# Fitting a nanobody to the helices of a DUF4168 protein

The site on this target, a DUF4168 domain-containing protein from Bacteroidota, poses a problem of mixed chemistry. Its helices display aromatic and aliphatic side chains among glutamines and positively charged arginines. A nanobody must cover the oily surfaces while accommodating the charges and hydrogen-bonding groups beside them.

Target sequence, possibly one domain of the protein: MKKNISLLLLALICMTALQAQESMAEQQARLDSSQRVLMKDSLQMTDAQVDTVFAIRNRHWEAIAAVRANSTITVAQQQEQFEMLKQETYAAMRTALGTTLFDRYTQLISSRAQRRNNANAAAPLTGANN

Starting nanobody: QVQLVESGGGLVQAGGSLRLSCAASGLNLLFDITGWFRQAPGKEREFVAAIDDDGDTFYADSVKGRFTISRDNSKNTQYLQMNSLKPEDTAVYYCAAGPFGPSLRPEFWAYWGQGTQVTVSS

This is the structural model for those sequences.
Amino acid sequence: MKKNISLLLLALICMTALQAQESMAEQQARLDSSQRVLMKDSLQMTDAQVDTVFAIRNRHWEAIAAVRANSTITVAQQQEQFEMLKQETYAAMRTALGTTLFDRYTQLISSRAQRRNNANAAAPLTGANN
Amino acid sequence: QVQLVESGGGLVQAGGSLRLSCAASGLNLLFDITGWFRQAPGKEREFVAAIDDDGDTFYADSVKGRFTISRDNSKNTQYLQMNSLKPEDTAVYYCAAGPFGPSLRPEFWAYWGQGTQVTVSS
Repeated sequence: MKKNISLLLLALICMTALQAQESMAEQQARLDSSQRVLMKDSLQMTDAQVDTVFAIRNRHWEAIAAVRANSTITVAQQQEQFEMLKQETYAAMRTALGTTLFDRYTQLISSRAQRRNNANAAAPLTGANN
Repeated sequence: QVQLVESGGGLVQAGGSLRLSCAASGLNLLFDITGWFRQAPGKEREFVAAIDDDGDTFYADSVKGRFTISRDNSKNTQYLQMNSLKPEDTAVYYCAAGPFGPSLRPEFWAYWGQGTQVTVSS
């Protein structure tokens, strides 16, 4: 009785820890599924168009990682390259989606950007000592 | 130039709560997904939570139900409410932004704050 209860408690703890460690890939897949629904429902994109958007996104992600891994450039140069990558990604999106759908995509994003810009007063730092 | 500034870290007893803030400036909202990562001593930086432009939220399984990410659009600030804190939540917490599309991998996030220490004592 006593020894079997201890083993059961250890097994429950181990199983709980394993279940709490869902892989990053599985979590990313759920996020991507949510984004696919948004693009299809809000922008009337086909699955093929969403796949193309994800491919462009993935190339952008790899380019960000490469810039961050480059230890030979300054932070200012790094941010300059991030801005250039954004412009290149937008150009690729425009080419892939065509003018009408790209304008709707950017208008959707711009309405979110307008909410952020209307809120762009600097937030006060909470009373922490820095 | 993009700047992210975290605040609200500190020392708290297990079971307690903290609220982290991240004030952002210079973000290009066309690519603006924001979130939190954390790094415990001797471990790799790991995803905690993110919020996208639609207000959709995403959480690591280890914090789901205890942590809440939110955003105040009028102040260009995001928050991480951390409840029921455990000693294993002890880490430096980083605000991050700038993936094109939401990503849970830290290497795909362009912009980072300097971090704020959270210490949960038992």

Numbering runs sequentially along each chain, not by an antibody scheme. None of these binders has been made or assayed, and all structures and binding effects are predictions. Each design places replacements in the incumbent, the best binder so far, and is compared with it.

## 1. G98P

Applied to the starting incumbent, G98P is predicted to strongly disfavor binding. Neither glycine nor proline at this CDR3 position holds a steady target contact, yet the nanobody moves. Its Val2 loses a backbone hydrogen bond to target Gln79 and its Phe31 leaves target Tyr90, although new contacts form elsewhere. Proline may forbid a backbone shape that the loop needs.

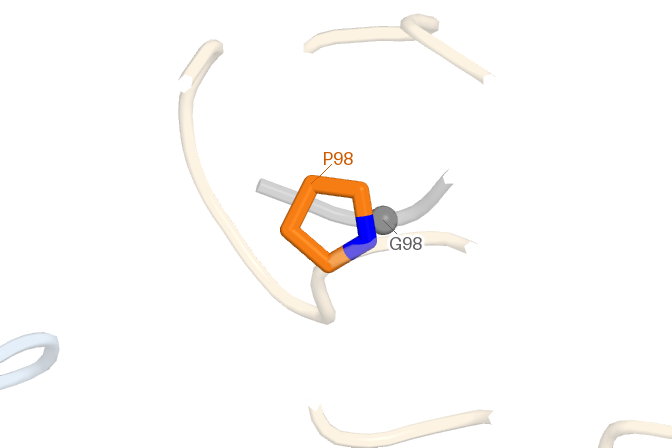
G98P has no target residue near enough to draw; close-ups show the old side chain in gray, the new in orange and target residues in blue. Each close-up shows one of several predicted models, with close polar atoms joined by dashes; a bond that most other predictions lack is treated as absent in the text.

## 2. D54Y+S103D

Binding is evaluated for D54Y+S103D, which hurts it greatly in the prediction. In CDR2, Tyr54 touches target Leu38 and makes a backbone hydrogen bond to target Arg112, but gives up aspartate's salt bridge to that arginine. In CDR3, Asp103 puts a charge against target Trp61, where serine was neutral. The nanobody also repositions, and either replacement could be responsible.

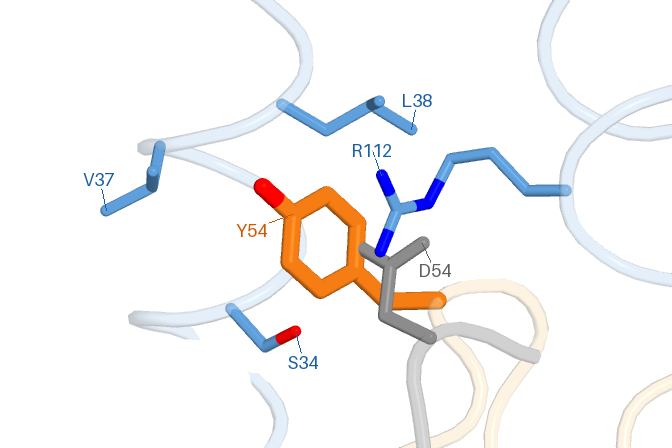
D54Y with target Ser34, Val37, Leu38 and Arg112.

## 3. P102L+F108H

The model says P102L+F108H strengthens the interface. Both lie in CDR3. Leu102 keeps proline's backbone hydrogen bond to target Gln28 and its contact with Leu31, but leaves Gln35. His108 retains only target Trp61, where phenylalanine also reached Glu62 and Ala65. These reduced contacts do not explain the gain, which may come from the accompanying change in binding position. The pair is carried forward.

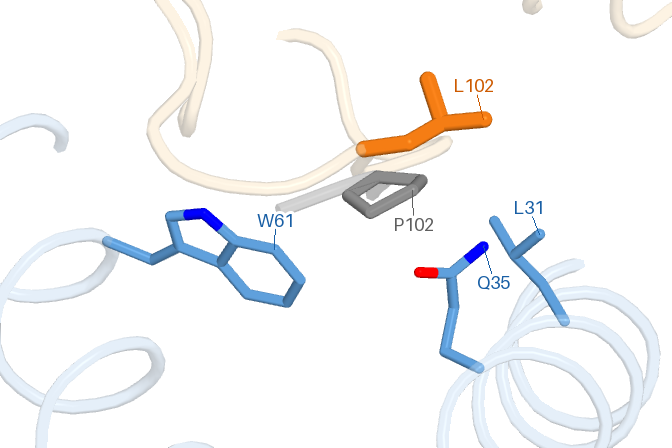
P102L with target Leu31, Gln35 and Trp61.

## 4. Y111K

The Y111K variant's predicted binding underperforms the incumbent's. Tyr111 in CDR3 rests against target Gln79 and Phe82, whereas lysine finds no lasting partner. The binder's Val2 also loses its hold on Gln79. A flexible, charged chain is probably a poor substitute for a flat ring on this partly aromatic surface.

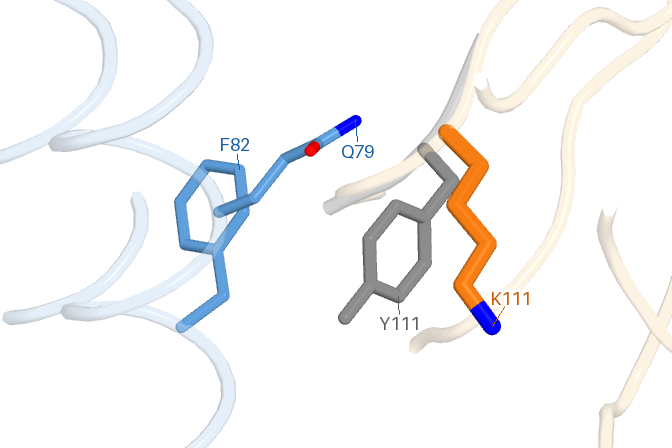
Y111K with target Gln79 and Phe82.

## 5. H108W+A110F

Applied to the incumbent, H108W+A110F heavily disfavors binding in the model. Trp108 extends beyond target Trp61 to Arg57, His60 and Thr89, while Phe110 trades target Phe82 for His60 and Lys86. The nanobody settles differently, losing Val2's contacts with target Gln79 and Asp61's salt bridge to target Arg30. The added CDR3 bulk seems to make local contacts at the expense of the overall fit.

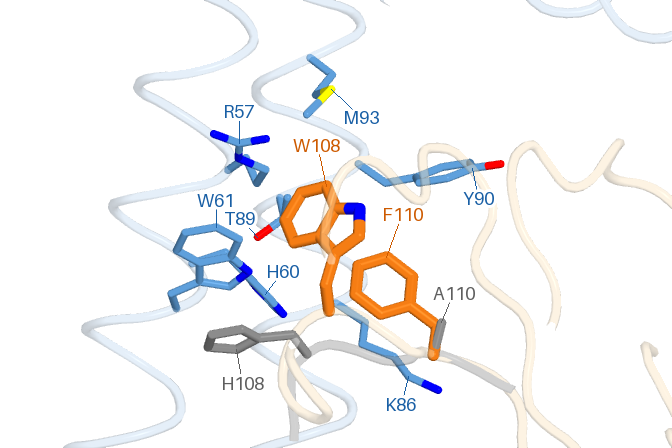
H108W+A110F, with the old binder laid onto the new pose, beside target Arg57, His60, Trp61, Lys86, Thr89, Tyr90 and Met93.

## 6. L104W+R105Y

Evaluated next, L104W+R105Y hurts predicted binding. Trp104 keeps leucine's contacts with target Met24, Gln27 and Gln28 and adds Leu31. Tyr105 only grazes target Met24 and Ala25, whereas arginine lies firmly against Met24. The looser contact or the extra bulk in CDR3 could be the cost, but the pair does not separate them.

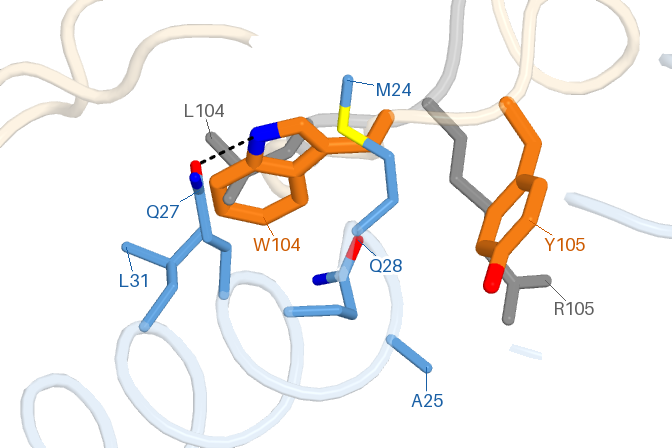
L104W+R105Y with target Met24, Ala25, Gln27, Gln28 and Leu31.

## 7. D32R

The model says D32R strengthens the interface. By now Asp32 in CDR1 only brushes target Lys86 and Arg112, and arginine puts a like charge near Lys86, which should be unfavorable. The likely benefit is indirect: the binder's Asp54 gains contact with target Ile109 and backbone hydrogen bonds with Ala113 and Arg116. D32R joins the incumbent.

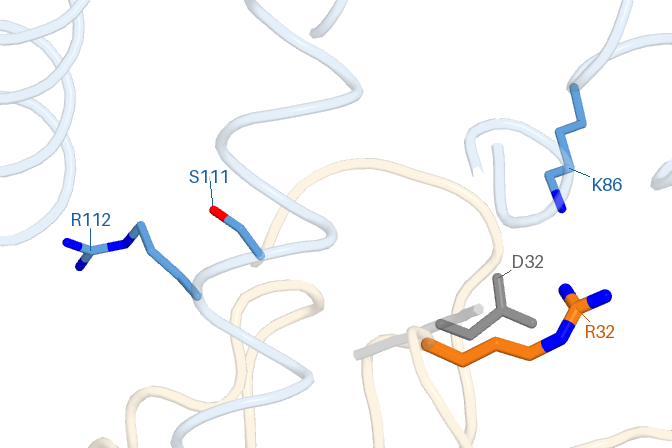
D32R with target Lys86, Ser111 and Arg112.

## 8. S103Q+R105F

The S103Q+R105F variant's computed binding falls far below the incumbent's. Gln103 still touches target Trp61 and Phe105 still touches target Met24, so the contacts do not explain the loss. Glutamine needs more room than serine, and phenylalanine removes a charge, either of which might matter.

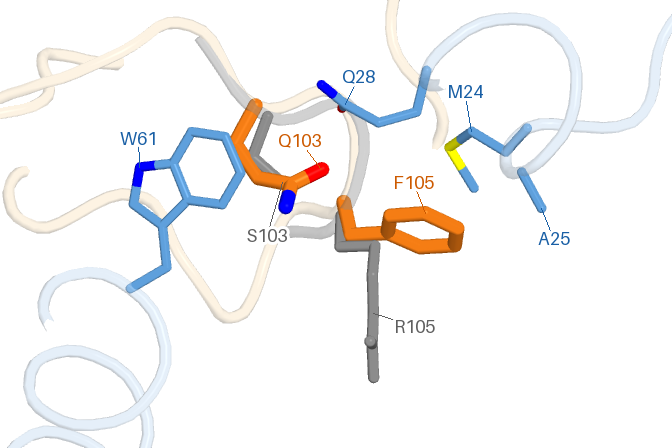
S103Q+R105F with target Met24, Ala25, Gln28 and Trp61.

## 9. S103W+Y111L

Applied to the incumbent, S103W+Y111L is expected to disfavor binding severely. The complex cannot be modelled reliably, so the new contacts are unknown. Tryptophan replaces a small serine beside target Trp61, and leucine removes the ring that meets target Gln79 and Phe82. Crowding and lost aromatic contact are both only conjectures.

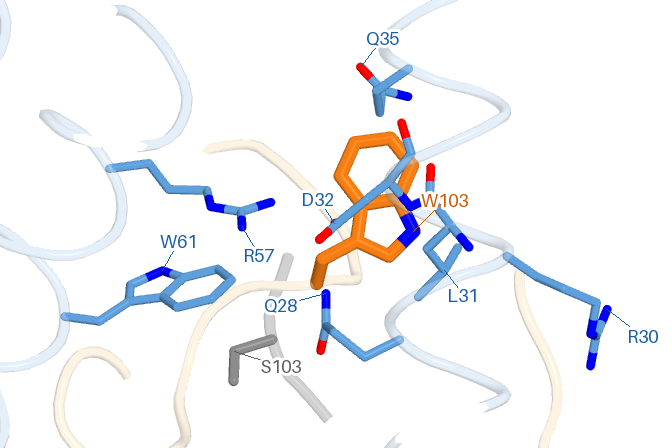
S103W, with the variant laid onto the earlier design's pose, beside target Gln28, Arg30, Leu31, Asp32, Gln35, Arg57 and Trp61.

## 10. P99L+L102N

Binding is computed for P99L+L102N, which neither helps nor hurts. In CDR3, Pro99 touches target His60 and Ile64, while leucine reaches His60, Phe82 and Lys86. Asn102 preserves the contact with target Leu31 and the backbone bond to Gln28. Elsewhere, the binder's Asp54 loses target Ile109 and Ala113. Gains and losses may cancel, and the incumbent stays.

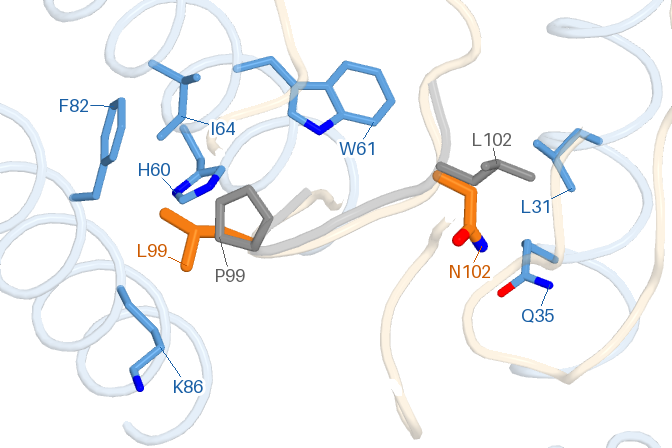
P99L+L102N with target Leu31, Gln35, His60, Trp61, Ile64, Phe82 and Lys86.

## 11. A110W

The model says A110W greatly weakens the interface. Alanine touches only target Phe82, while tryptophan also reaches His60, Ile64 and Lys86 and forms hydrogen bonds. Its binder neighbors pay for this: Pro99 loses target His60, Tyr111 loses Phe82 and Trp112 loses Arg68. The large ring appears to displace them, consistent with the poor showing of Phe110 in design 5.

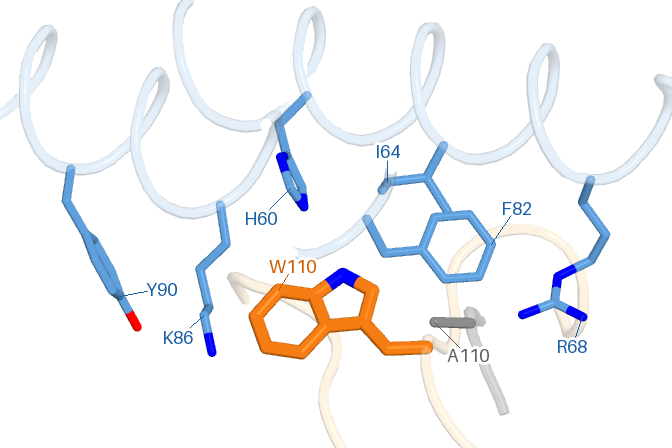
A110W with target His60, Ile64, Arg68, Phe82, Lys86 and Tyr90.

## 12. D56S+P99L

The D56S+P99L variant's predicted binding outperforms the incumbent's. In CDR2, Ser56 only skims target Arg116, which aspartate touches directly. Leu99 again exchanges target Ile64 for Phe82 and Lys86 while keeping His60, and the binder's Phe31 gains target Gln114. Leucine plausibly suits that aromatic patch, but P99L is neutral when paired with L102N, so neither replacement earns sole credit. Both are carried forward.

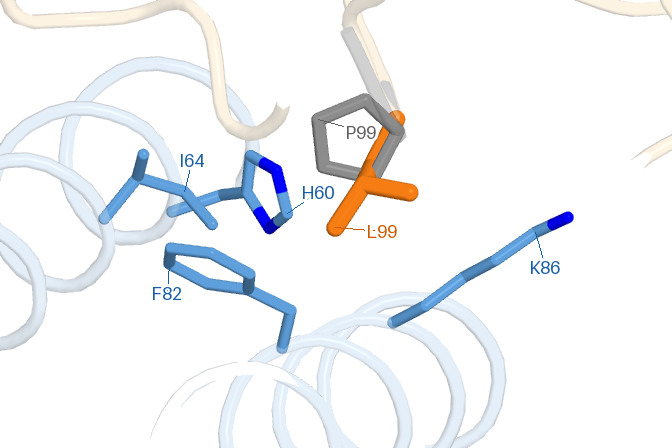
P99L with target His60, Ile64, Phe82 and Lys86.

## 13. F31Y+R105K

Applied to the incumbent, F31Y+R105K is binding-neutral in the prediction. In CDR1, Tyr31 keeps target Ala113 and Gln114 but loses Ser110. Lys105 retains the positive charge without arginine's steady contact with target Met24. These conservative replacements apparently give up little of importance, and the incumbent stands.

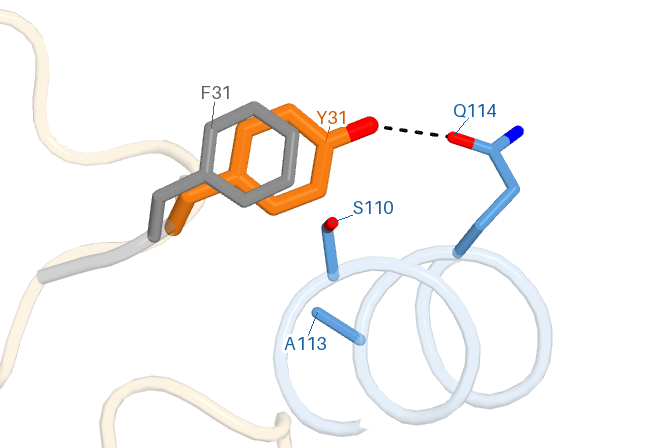
F31Y with target Ser110, Ala113 and Gln114.

## 14. F31T

Evaluated alone, F31T neither helps nor hurts modelled binding. Threonine abandons phenylalanine's contacts with target Ser110, Ala113 and Gln114. Meanwhile target Glu83 gains a salt bridge from the binder's Arg32 and a hydrogen bond from its Tyr111. Either the ring contributes little or these polar bonds compensate. The replacement is not kept.

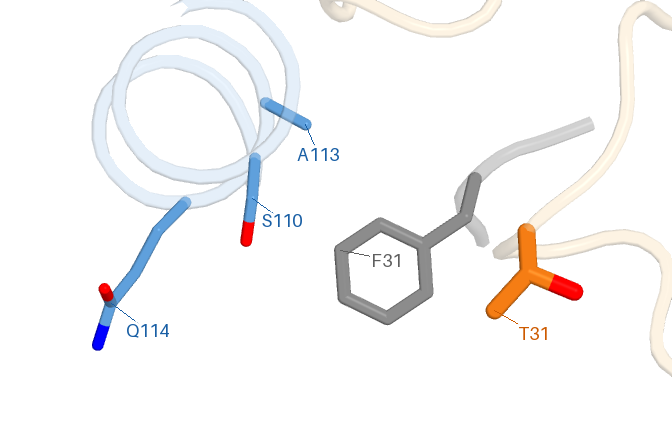
F31T with target Ser110, Ala113 and Gln114.

## 15. G55P

The model says G55P weakens the interface. Gly55 in CDR2 makes a backbone hydrogen bond to target Asn120, and proline holds no steady contact. The binder's Asp53 also leaves target Ile109, and its Phe31 leaves Ser110 and Ala113. Proline has a constrained backbone and no amide hydrogen, so it probably disrupts this turn.

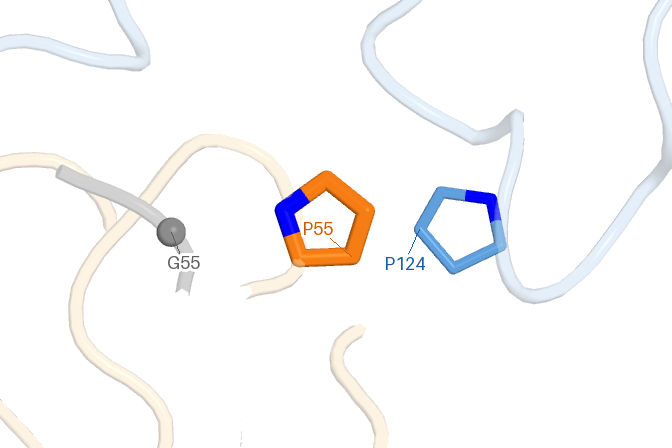
G55P, with the old binder laid onto the new pose, beside target Pro124.

## 16. S103Y

The S103Y variant's expected binding trails the incumbent's. Tyrosine keeps target Trp61 and adds Gln28, and the binder's Asp52 gains a hydrogen bond to target Gln35. However, its Glu107 loses target Ala65 and its Phe31 loses Ser110. This lone replacement suggests that space at position 103 is limited, as the earlier pairs could only hint.

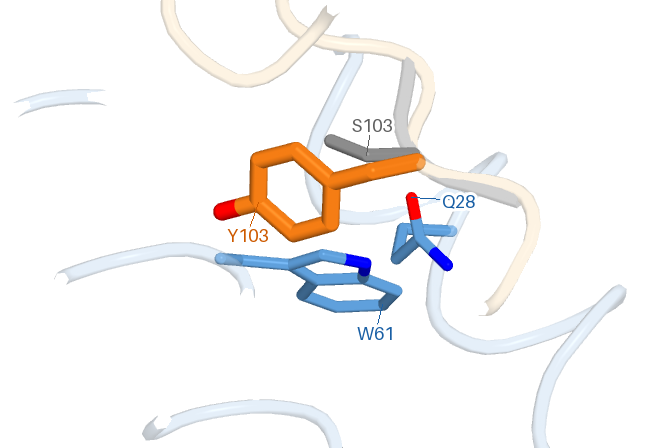
S103Y with target Gln28 and Trp61.

## 17. I51Y+S103Q

Applied to the incumbent, I51Y+S103Q disfavors predicted binding. In CDR2, Tyr51 loses isoleucine's contact with target Asn120, while Gln103 remains against target Trp61. The nanobody reorients, and its Phe31 moves from target Ser110, Ala113 and Gln114 to Leu125. New hydrogen bonds from CDR3 evidently do not compensate. The result fits a preference for serine at 103, though I51Y may share the blame.

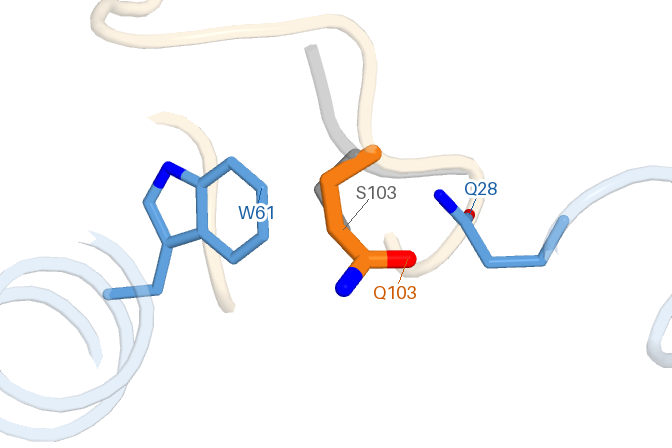
S103Q with target Gln28 and Trp61.

## 18. F58R+L102K

Binding is modelled for F58R+L102K, which makes no appreciable difference. In CDR2, Arg58 touches target Leu31 as phenylalanine does, probably through its aliphatic stem. Lys102 trades target Leu31 for Gln35 but keeps the backbone bond to Gln28. That bond survives with proline, leucine, asparagine and lysine, suggesting that position 102 tolerates varied side chains. The incumbent is unchanged.

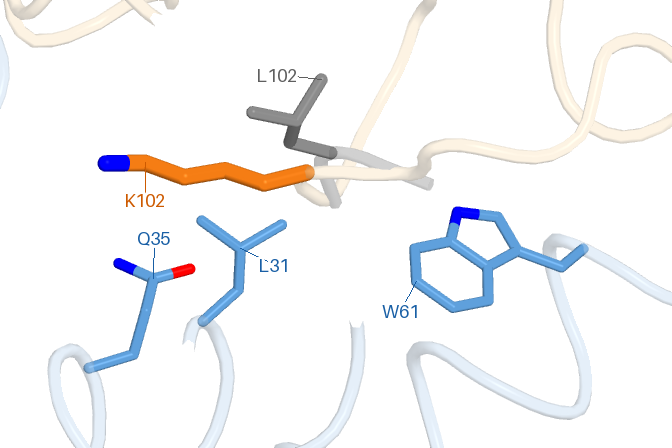
L102K with target Leu31, Gln35 and Trp61.

## What this target wants

The best binder is design 12, which carries D32R+D56S+P99L+P102L+F108H. It has a confidently modelled interface and is predicted to bind far better than the starting nanobody.

Final sequence: QVQLVESGGGLVQAGGSLRLSCAASGLNLLFRITGWFRQAPGKEREFVAAIDDDGSTFYADSVKGRFTISRDNSKNTQYLQMNSLKPEDTAVYYCAAGLFGLSLRPEHWAYWGQGTQVTVSS

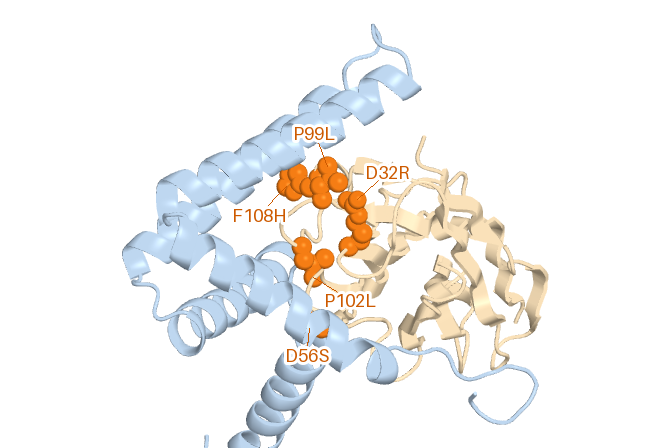
The whole final complex, with the target pale blue, the binder pale orange and side chains that differ from the start as orange spheres.

The predictions favor a CDR3 that covers the nonpolar patches without crowding them. The binder's Phe100, never replaced here, lies against target Arg57, His60, Thr89, Tyr90 and Met93. Its Leu99, Ala110 and Tyr111 share target Phe82, with a small side chain preferred at 110 and the aromatic ring at 111. Ser103 and His108 meet target Trp61, and every design that enlarges either fares worse. Leu102 and Leu104 bond to target Gln28 through their backbones.

In CDR2, the models favor keeping the acidic Asp54, which forms salt bridges with target Arg112 and Arg116, and the flexible Gly55 beside target Asn120. In CDR1, arginine is preferred to aspartate at 32, apparently for its effect on the wider fit. Binder positions 31, 58 and 102 look more permissive.

The predictions argue against proline at 55 or 98, bulk at 103 or 110, and lysine at 111. A larger side chain often touches more of this target while dislodging its neighbors, so each replacement is best judged across the whole interface.